# Design review: a helical minibinder for bacterial shikimate kinase

The starting design is an 81-residue minibinder that sets three helices and a C-terminal tail against bacterial shikimate kinase. All structures and binding outcomes described here are computational predictions, not experimental measurements.

Target sequence: MTKNIVLIGLMGSGKTTIGKKVAEKLNMKFVDTDELITQKAKKSIKLIFAEDGELFFRDLESEVIEEASRQENIVISTGGGVVLREENIDNLKKNGILFHLFAPAEELFERIKDDSERPLINTENPVKTLKTIQDNREIFYGQADFKINTGEKPPDEAADKIIEKFNRQ

Starting design: MSEAEYKRRLEEAGDALKEAERQASERARRGGTARELRRVFARLHQEFIRAVERILAQTGLPPAEQVRISVDAQYFWLGPR

In silico complex, binder last:
Amino acid sequence: MTKNIVLIGLMGSGKTTIGKKVAEKLNMKFVDTDELITQKAKKSIKLIFAEDGELFFRDLESEVIEEASRQENIVISTGGGVVLREENIDNLKKNGILFHLFAPAEELFERIKDDSERPLINTENPVKTLKTIQDNREIFYGQADFKINTGEKPPDEAADKIIEKFNRQ
Amino acid sequence: MSEAEYKRRLEEAGDALKEAERQASERARRGGTARELRRVFARLHQEFIRAVERILAQTGLPPAEQVRISVDAQYFWLGPR
Repeated sequence: MTKNIVLIGLMGSGKTTIGKKVAEKLNMKFVDTDELITQKAKKSIKLIFAEDGELFFRDLESEVIEEASRQENIVISTGGGVVLREENIDNLKKNGILFHLFAPAEELFERIKDDSERPLINTENPVKTLKTIQDNREIFYGQADFKINTGEKPPDEAADKIIEKFNRQ
Repeated sequence: MSEAEYKRRLEEAGDALKEAERQASERARRGGTARELRRVFARLHQEFIRAVERILAQTGLPPAEQVRISVDAQYFWLGPR
């Protein structure tokens, strides 16, 4: 049985881009848990919040995580809030190696600043806000097996590092 | 309440949420557990939602617009980032 590769981290850390490269290089299936959530609910995450509420979204997220974690030999990119529930981490670790992808807050902001799907209310100092979120979640991310710096380097380099660590398991 | 005013109050609520999370995280590093911190975050998130709803209730906006703005704020501050 080949373990899964699981990517956790804030938006802009490179989970999707790097995860797809890892999956391609290892000939593994790539899944995105947010996409699985929208497929299961048959509506956007924004609409899930509006119609069903935040708690319903988090319960559905946990269901999707549990289902995905039972697979083998896949690359799993997770939503940023997955770490907020210990059961999600426990399930992902049962059959997976967890990689925390991180980058400096300035770089996270540059990667997400043009995303029209986020109605940002914080207009004065978004970099400081991102840094605060990073710091506030550090204990949760510390439960990962490995920490990968994706700042100031090509995605291929981060992908190769993940593969190196994964192959040593 | 003007658009500028309620947007400012929503941002203040979000900043207060993040400051409360920062303080809880710091206490957890000094002798708490990740499990306990998660329970605190869940409580803070519900308090944030209620604060957003109270701010929007003071705006006089149509109920449907209040819901839409609340959802946007919740998605930004609490969503899958």

Helix 1 of the binder runs along target residues I121, N122, I133, N136 and I139. Helix 2 rests L37 and F41 against the target's F140, while its R35 and R38 form salt bridges with the target's E86. Helix 3 gathers V71, Q74 and Y75 around the target's F49 and pairs D72 with the target's K46. The tail ends beside the target's M11.

## The end of helix 3 and the start of helix 2

The first candidate, L78K, is about as likely to bind as the starting design, by the model. The binder's L78 hydrogen bonds through its backbone to the target's R58. Lysine forms a salt bridge with the target's E54, and its backbone bonds to the target's R137 instead. Meanwhile the tail lets go of the target's M11, which may offset the new charge pair. The swap is not kept.

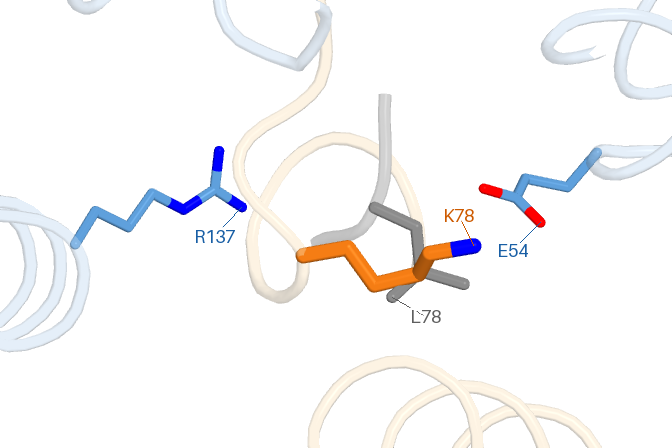
L78K, with the old side chain in gray, the new one in orange and target residues E54 and R137 in blue. In every panel, a dashed line is a polar contact in that particular model; a bond that most other predictions lack is treated as absent in the text.

With A34L, the model finds the design far more likely to bind. Alanine at this helix 2 position only grazes the target's I139, F140 and Q143, whereas leucine settles against them. The longer nonpolar side chain probably covers a largely hydrophobic patch that a methyl group leaves open. Elsewhere, the binder's K18 shifts from the target's I133 to T129, and its Q46 gains a hydrogen bond to the target's E54. This becomes the best design so far.

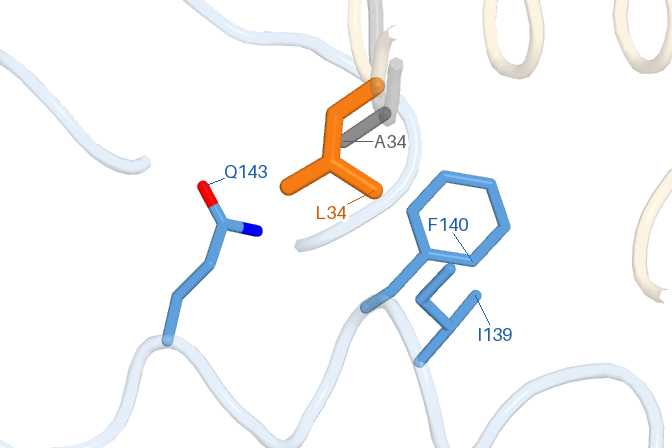
A34L beside target residues I139, F140 and Q143.

## Helix 3 and the tail

V67H, made on the A34L design, leaves it far less likely to bind in the prediction. The binder's V67 touches the target's A50. Histidine keeps that contact and adds a hydrogen bond to the A50 backbone, but the binder's I49 loses the target's E54, and its K18 moves back near the like-charged target residue R137. The larger ring may disturb how the helices sit, at a cost the hydrogen bond cannot repay. Valine stays.

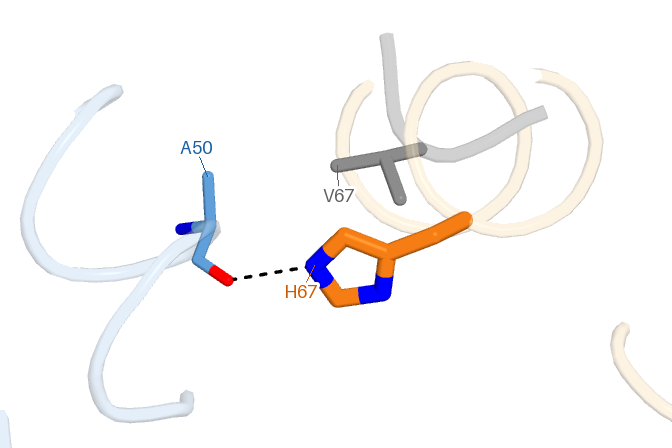
V67H next to the target's A50.

Swapping the terminal residue, R81W, also makes predicted binding far less likely. In the best design so far, R81 lies against the target's D34 and I45, forms salt bridges with D34 and E117, and bonds backbone to backbone with G80. Tryptophan moves to the target's M11, R118 and P119, with backbone bonds to G81 and R137. The salt bridges are gone, and a plausible difficulty is that the bulky, rigid ring forces the tail into a poorer position. The swap is dropped.

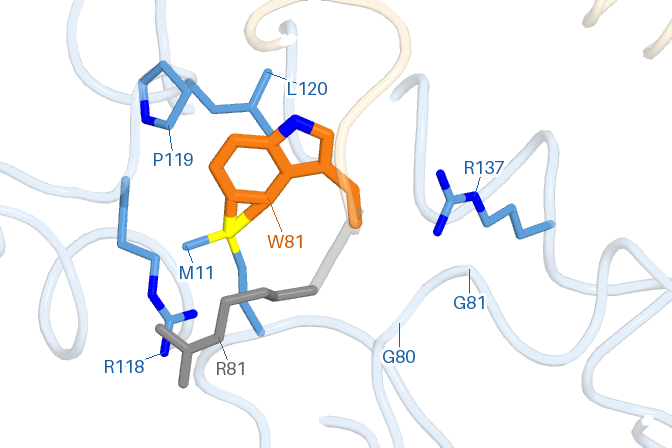
R81W among target residues M11, G80, G81, R118, P119 and R137.

## Helices 1 and 3

The candidate combining K18L and Y75L is more likely to bind, according to the model. On helix 1, leucine gives up lysine's hydrogen bond to the target's T129, still touches T129 and T132, and adds I133, while the backbone bond to N136 persists. On helix 3, leucine stays against the target's K46 and F49 but loses tyrosine's contact with I45 and its hydrogen bond to the K46 backbone.

A nonpolar side chain may suit the target's I133, and a smaller one may fit more easily beside its F49, but neither swap is tested alone, so the credit belongs to the pair. Both join A34L in the best design so far.

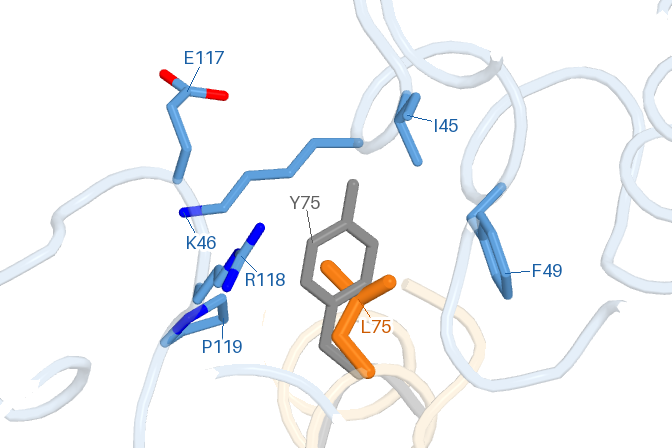
Y75L with target residues I45, K46, F49 and E117 to P119.

## Where helix 3 meets the tail

By the model, L78A is less likely to bind than the best design so far. Leucine and alanine both bond through the backbone to the target's R137, and the binder's P80 even gains a backbone bond to the target's G81, so the contacts do not explain the drop. Since lysine is tolerated here in the starting design, side-chain length may matter. Leucine is retained.

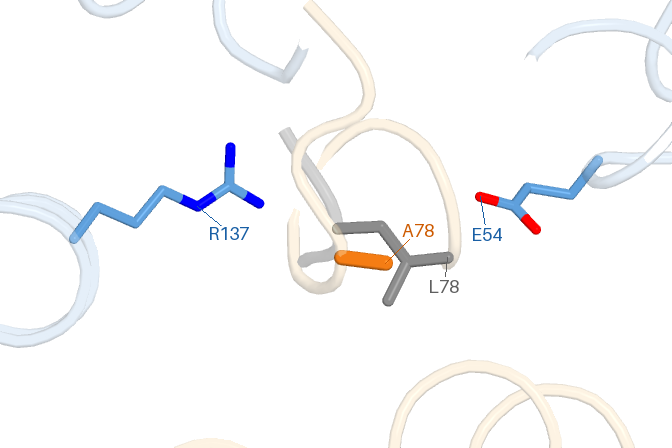
L78A near target residues E54 and R137.

G79E leaves the predicted chance of binding about where it is. The binder's G79 offers a backbone hydrogen bond to the target's R137, which glutamate preserves while reaching the target's L10 and I133. Those nonpolar neighbors are poor partners for a carboxylate, perhaps canceling the value of the added contact. The swap is not carried forward.

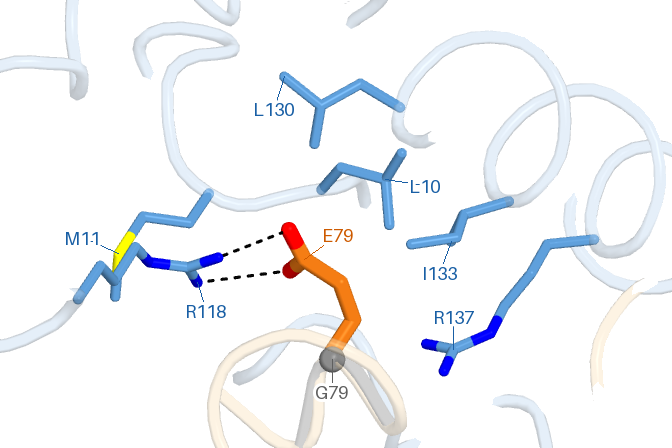
G79E with nearby target residues L10, M11, I133 and R137.

## The hydrophobic faces and the terminal residue

Together, F41V and F76Y make binding neither more nor less likely in the model. The binder's F41 spans the target's L84, N136 and F140, while valine reaches only F140. At binder position 76, tyrosine adds a hydrogen bond to the target's T123 and contact with L120, but loses phenylalanine's contacts with P126 and L130. The swaps could each be neutral or could offset one another, and neither is adopted.

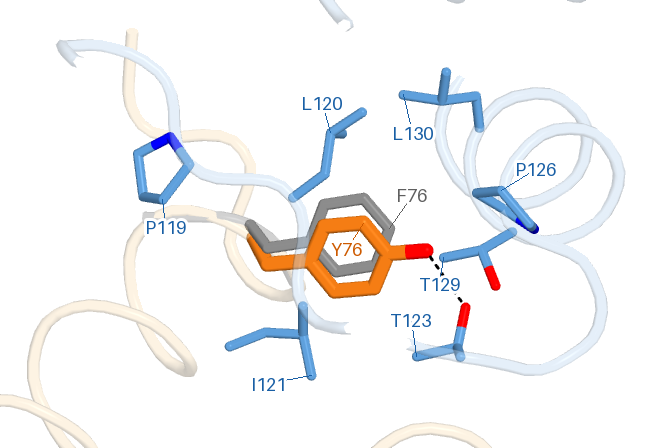
F76Y among target residues L120, I121, T123, P126, T129 and L130.

A candidate with V67T and R81L comes out about level with the best design so far in predicted binding. Threonine, close to valine in size and shape, keeps the contact with the target's A50, which supports the idea that histidine's problem is bulk. Leucine trades arginine's salt bridge to the target's D34 for contact with I45, F57 and R118, plus backbone bonds to K15 and G80. The salt bridge seems replaceable, at least in this pairing. The design stays as it is.

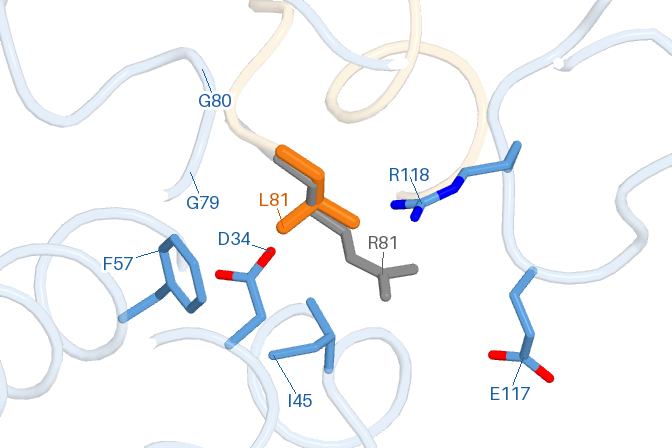
R81L with target residues D34, I45, F57, G80 and R118.

V71K makes the design less likely to bind, the model predicts. The binder's V71 nestles among the target's K46, F49 and A50, and lysine retains only A50. Helix 2 also loses its Q46 contacts with the target's E54 and L55. A compact hydrophobic residue probably suits this spot better than a flexible, positively charged one near the target's own K46. Valine remains.

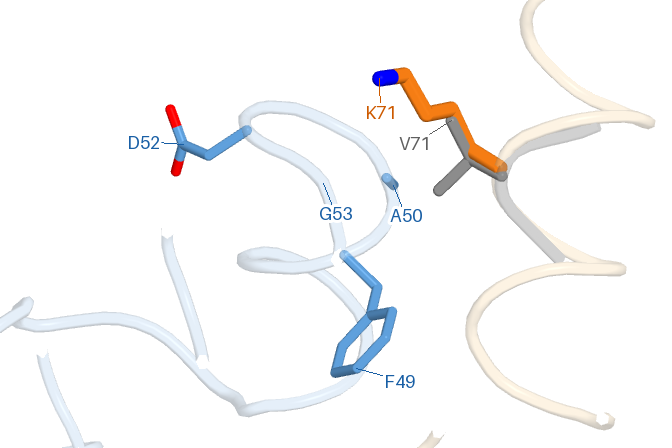
V71K, with the old binder laid onto the new pose, near target residues F49, A50, D52 and G53.

## The target loop around T123 and the binder's C-terminal end

E11S has no clear effect on the modeled likelihood of binding. The binder's E11 touches the target's T123 and hydrogen bonds to the backbone of E124, but sits near that residue's negative charge. Serine only brushes the target's N122 and T123. Relief from repulsion may balance the lost contact, and the swap is set aside.

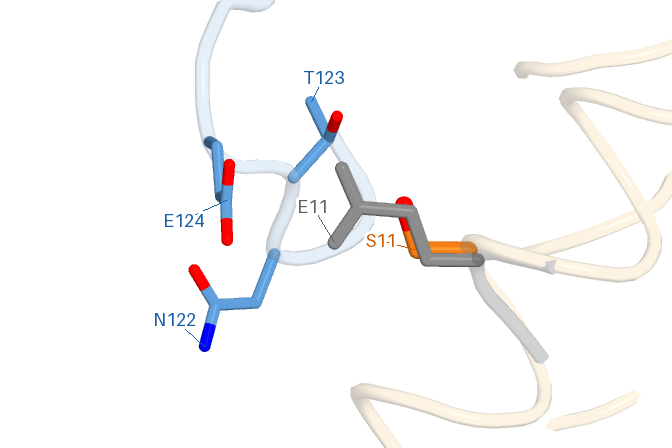
E11S beside target residues N122, T123 and E124.

The model rates L78M about as likely to bind as the best design so far. Methionine preserves leucine's backbone bond to the target's R137 and also reaches E54, while the binder's F41 loses the target's N136. With leucine, lysine and methionine all serving where alanine falls short, length appears more important here than exact chemistry. L78 stays.

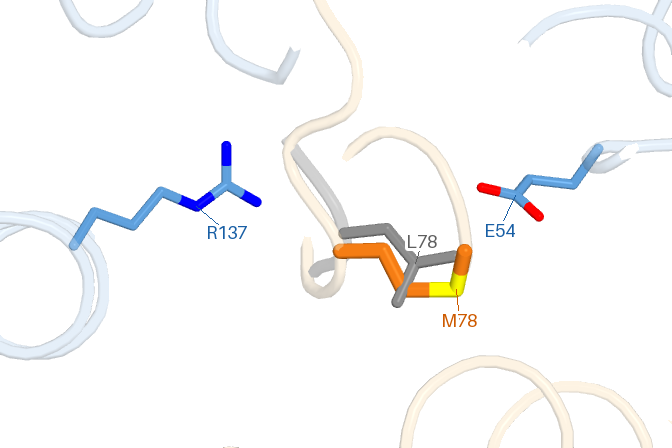
L78M with target residues E54 and R137.

Pairing W77F with R81L leaves the design about equally likely to bind, by the model. The smaller ring at binder position 77 keeps the target's I121 and exchanges T123 for T129. The terminal leucine again gives up the salt bridge to the target's D34, lying against I45 and F57 with backbone bonds to K15 and G80. These look like even trades, and neither swap is kept.

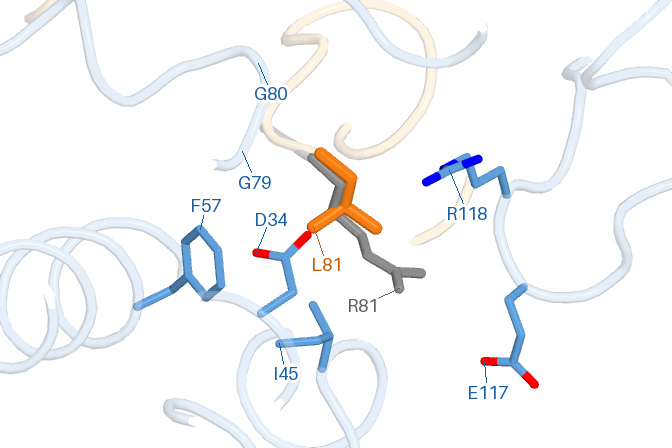
R81L near target residues D34, I45, F57, G79 and G80.

For R81K, the predicted likelihood of binding is essentially unchanged. Although lysine keeps the positive charge, it does not reproduce arginine's salt bridge to the target's D34. It touches the target's I45, bonds backbone to backbone with G80 and approaches the like-charged R118. As a single swap, it is cleaner evidence that the salt bridge can be replaced. Arginine is retained.

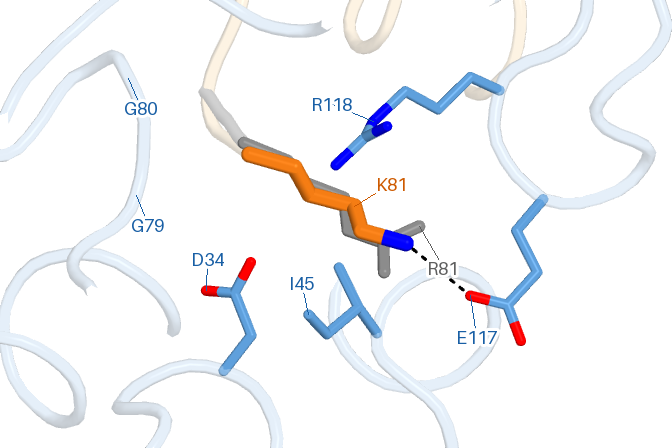
R81K among target residues D34, I45, G80 and R118.

## The target helix from T129 to Q143, and the tail

L34F is, in the model, no more or less likely to bind than the best design so far. Phenylalanine covers the same target residues as leucine: I139, F140 and Q143. This suggests that once the patch is covered, extra hydrophobic bulk adds little. Leucine stays.

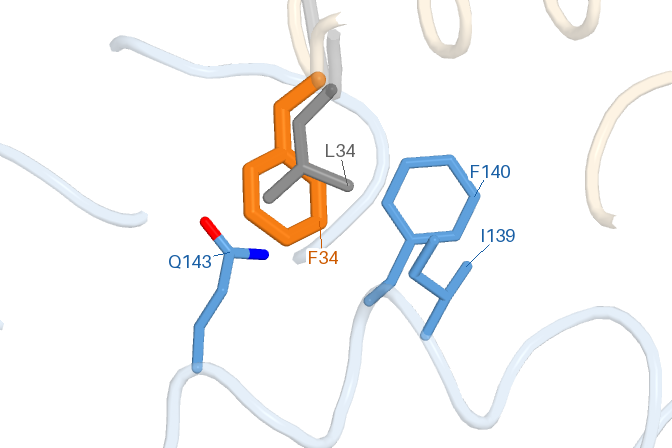
L34F against target residues I139, F140 and Q143.

With L18F and R81E together, predicted binding is about as likely as before. Phenylalanine matches leucine's contacts with the target's T129, T132 and I133. Glutamate turns the salt bridge with the target's D34 into a meeting of like charges, yet gains contact with I45 and a backbone bond to G80. Even charge reversal at the terminus seems tolerable, although the other swap could mask a cost. Neither is carried forward.

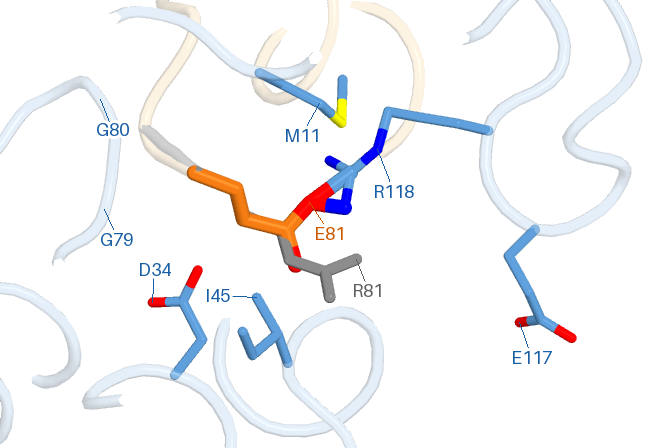
R81E with target residues D34, I45, G80, E117 and R118.

## The whole interface

The best design overall carries A34L, K18L and Y75L. By the model, it is far more likely to bind than the start, and its interface is predicted with confidence.

Final design: MSEAEYKRRLEEAGDALLEAERQASERARRGGTLRELRRVFARLHQEFIRAVERILAQTGLPPAEQVRISVDAQLFWLGPR

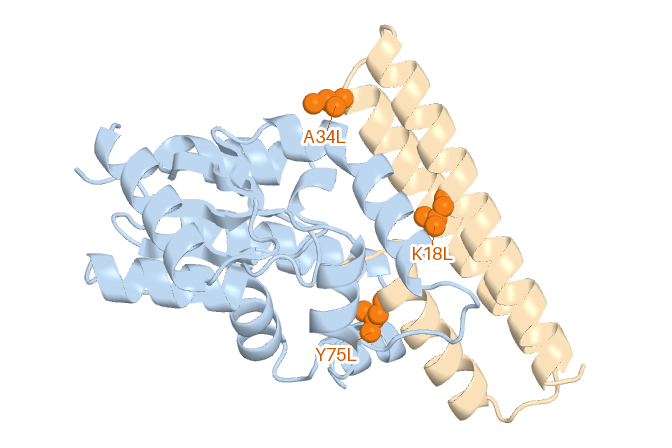
The final complex, with the target in pale blue, the binder in pale orange and the side chains changed by A34L, K18L and Y75L as orange spheres.

The predictions most clearly favor a substantial hydrophobic side chain at binder position 34, leucine or phenylalanine, over the target's I139, F140 and Q143. They also favor leucines at 18 and 75 as a pair, facing the target's T129 to I133 stretch and its K46 and F49 respectively. Helix 3 does best with compact residues beside the target's A50 (valine at 71, and valine or perhaps threonine at 67) and with a longer side chain at 78.

The modeled interface also rests on binder residues R35 and R38 at the target's E86, L37 and F41 at its F140, D72 at its K46, and the aromatics F76 and W77 at its I121, though none of these is varied alone. Binder positions 11 and 79 tolerate the swaps tried, and 81 accepts nonaromatic residues of differing charge.

The predictions argue against histidine at 67, lysine at 71, alanine at 78 and tryptophan at 81. Each of those candidates forms a new hydrogen bond somewhere and still fares worse, so side-chain fit appears a better guide on this target than added polar contacts.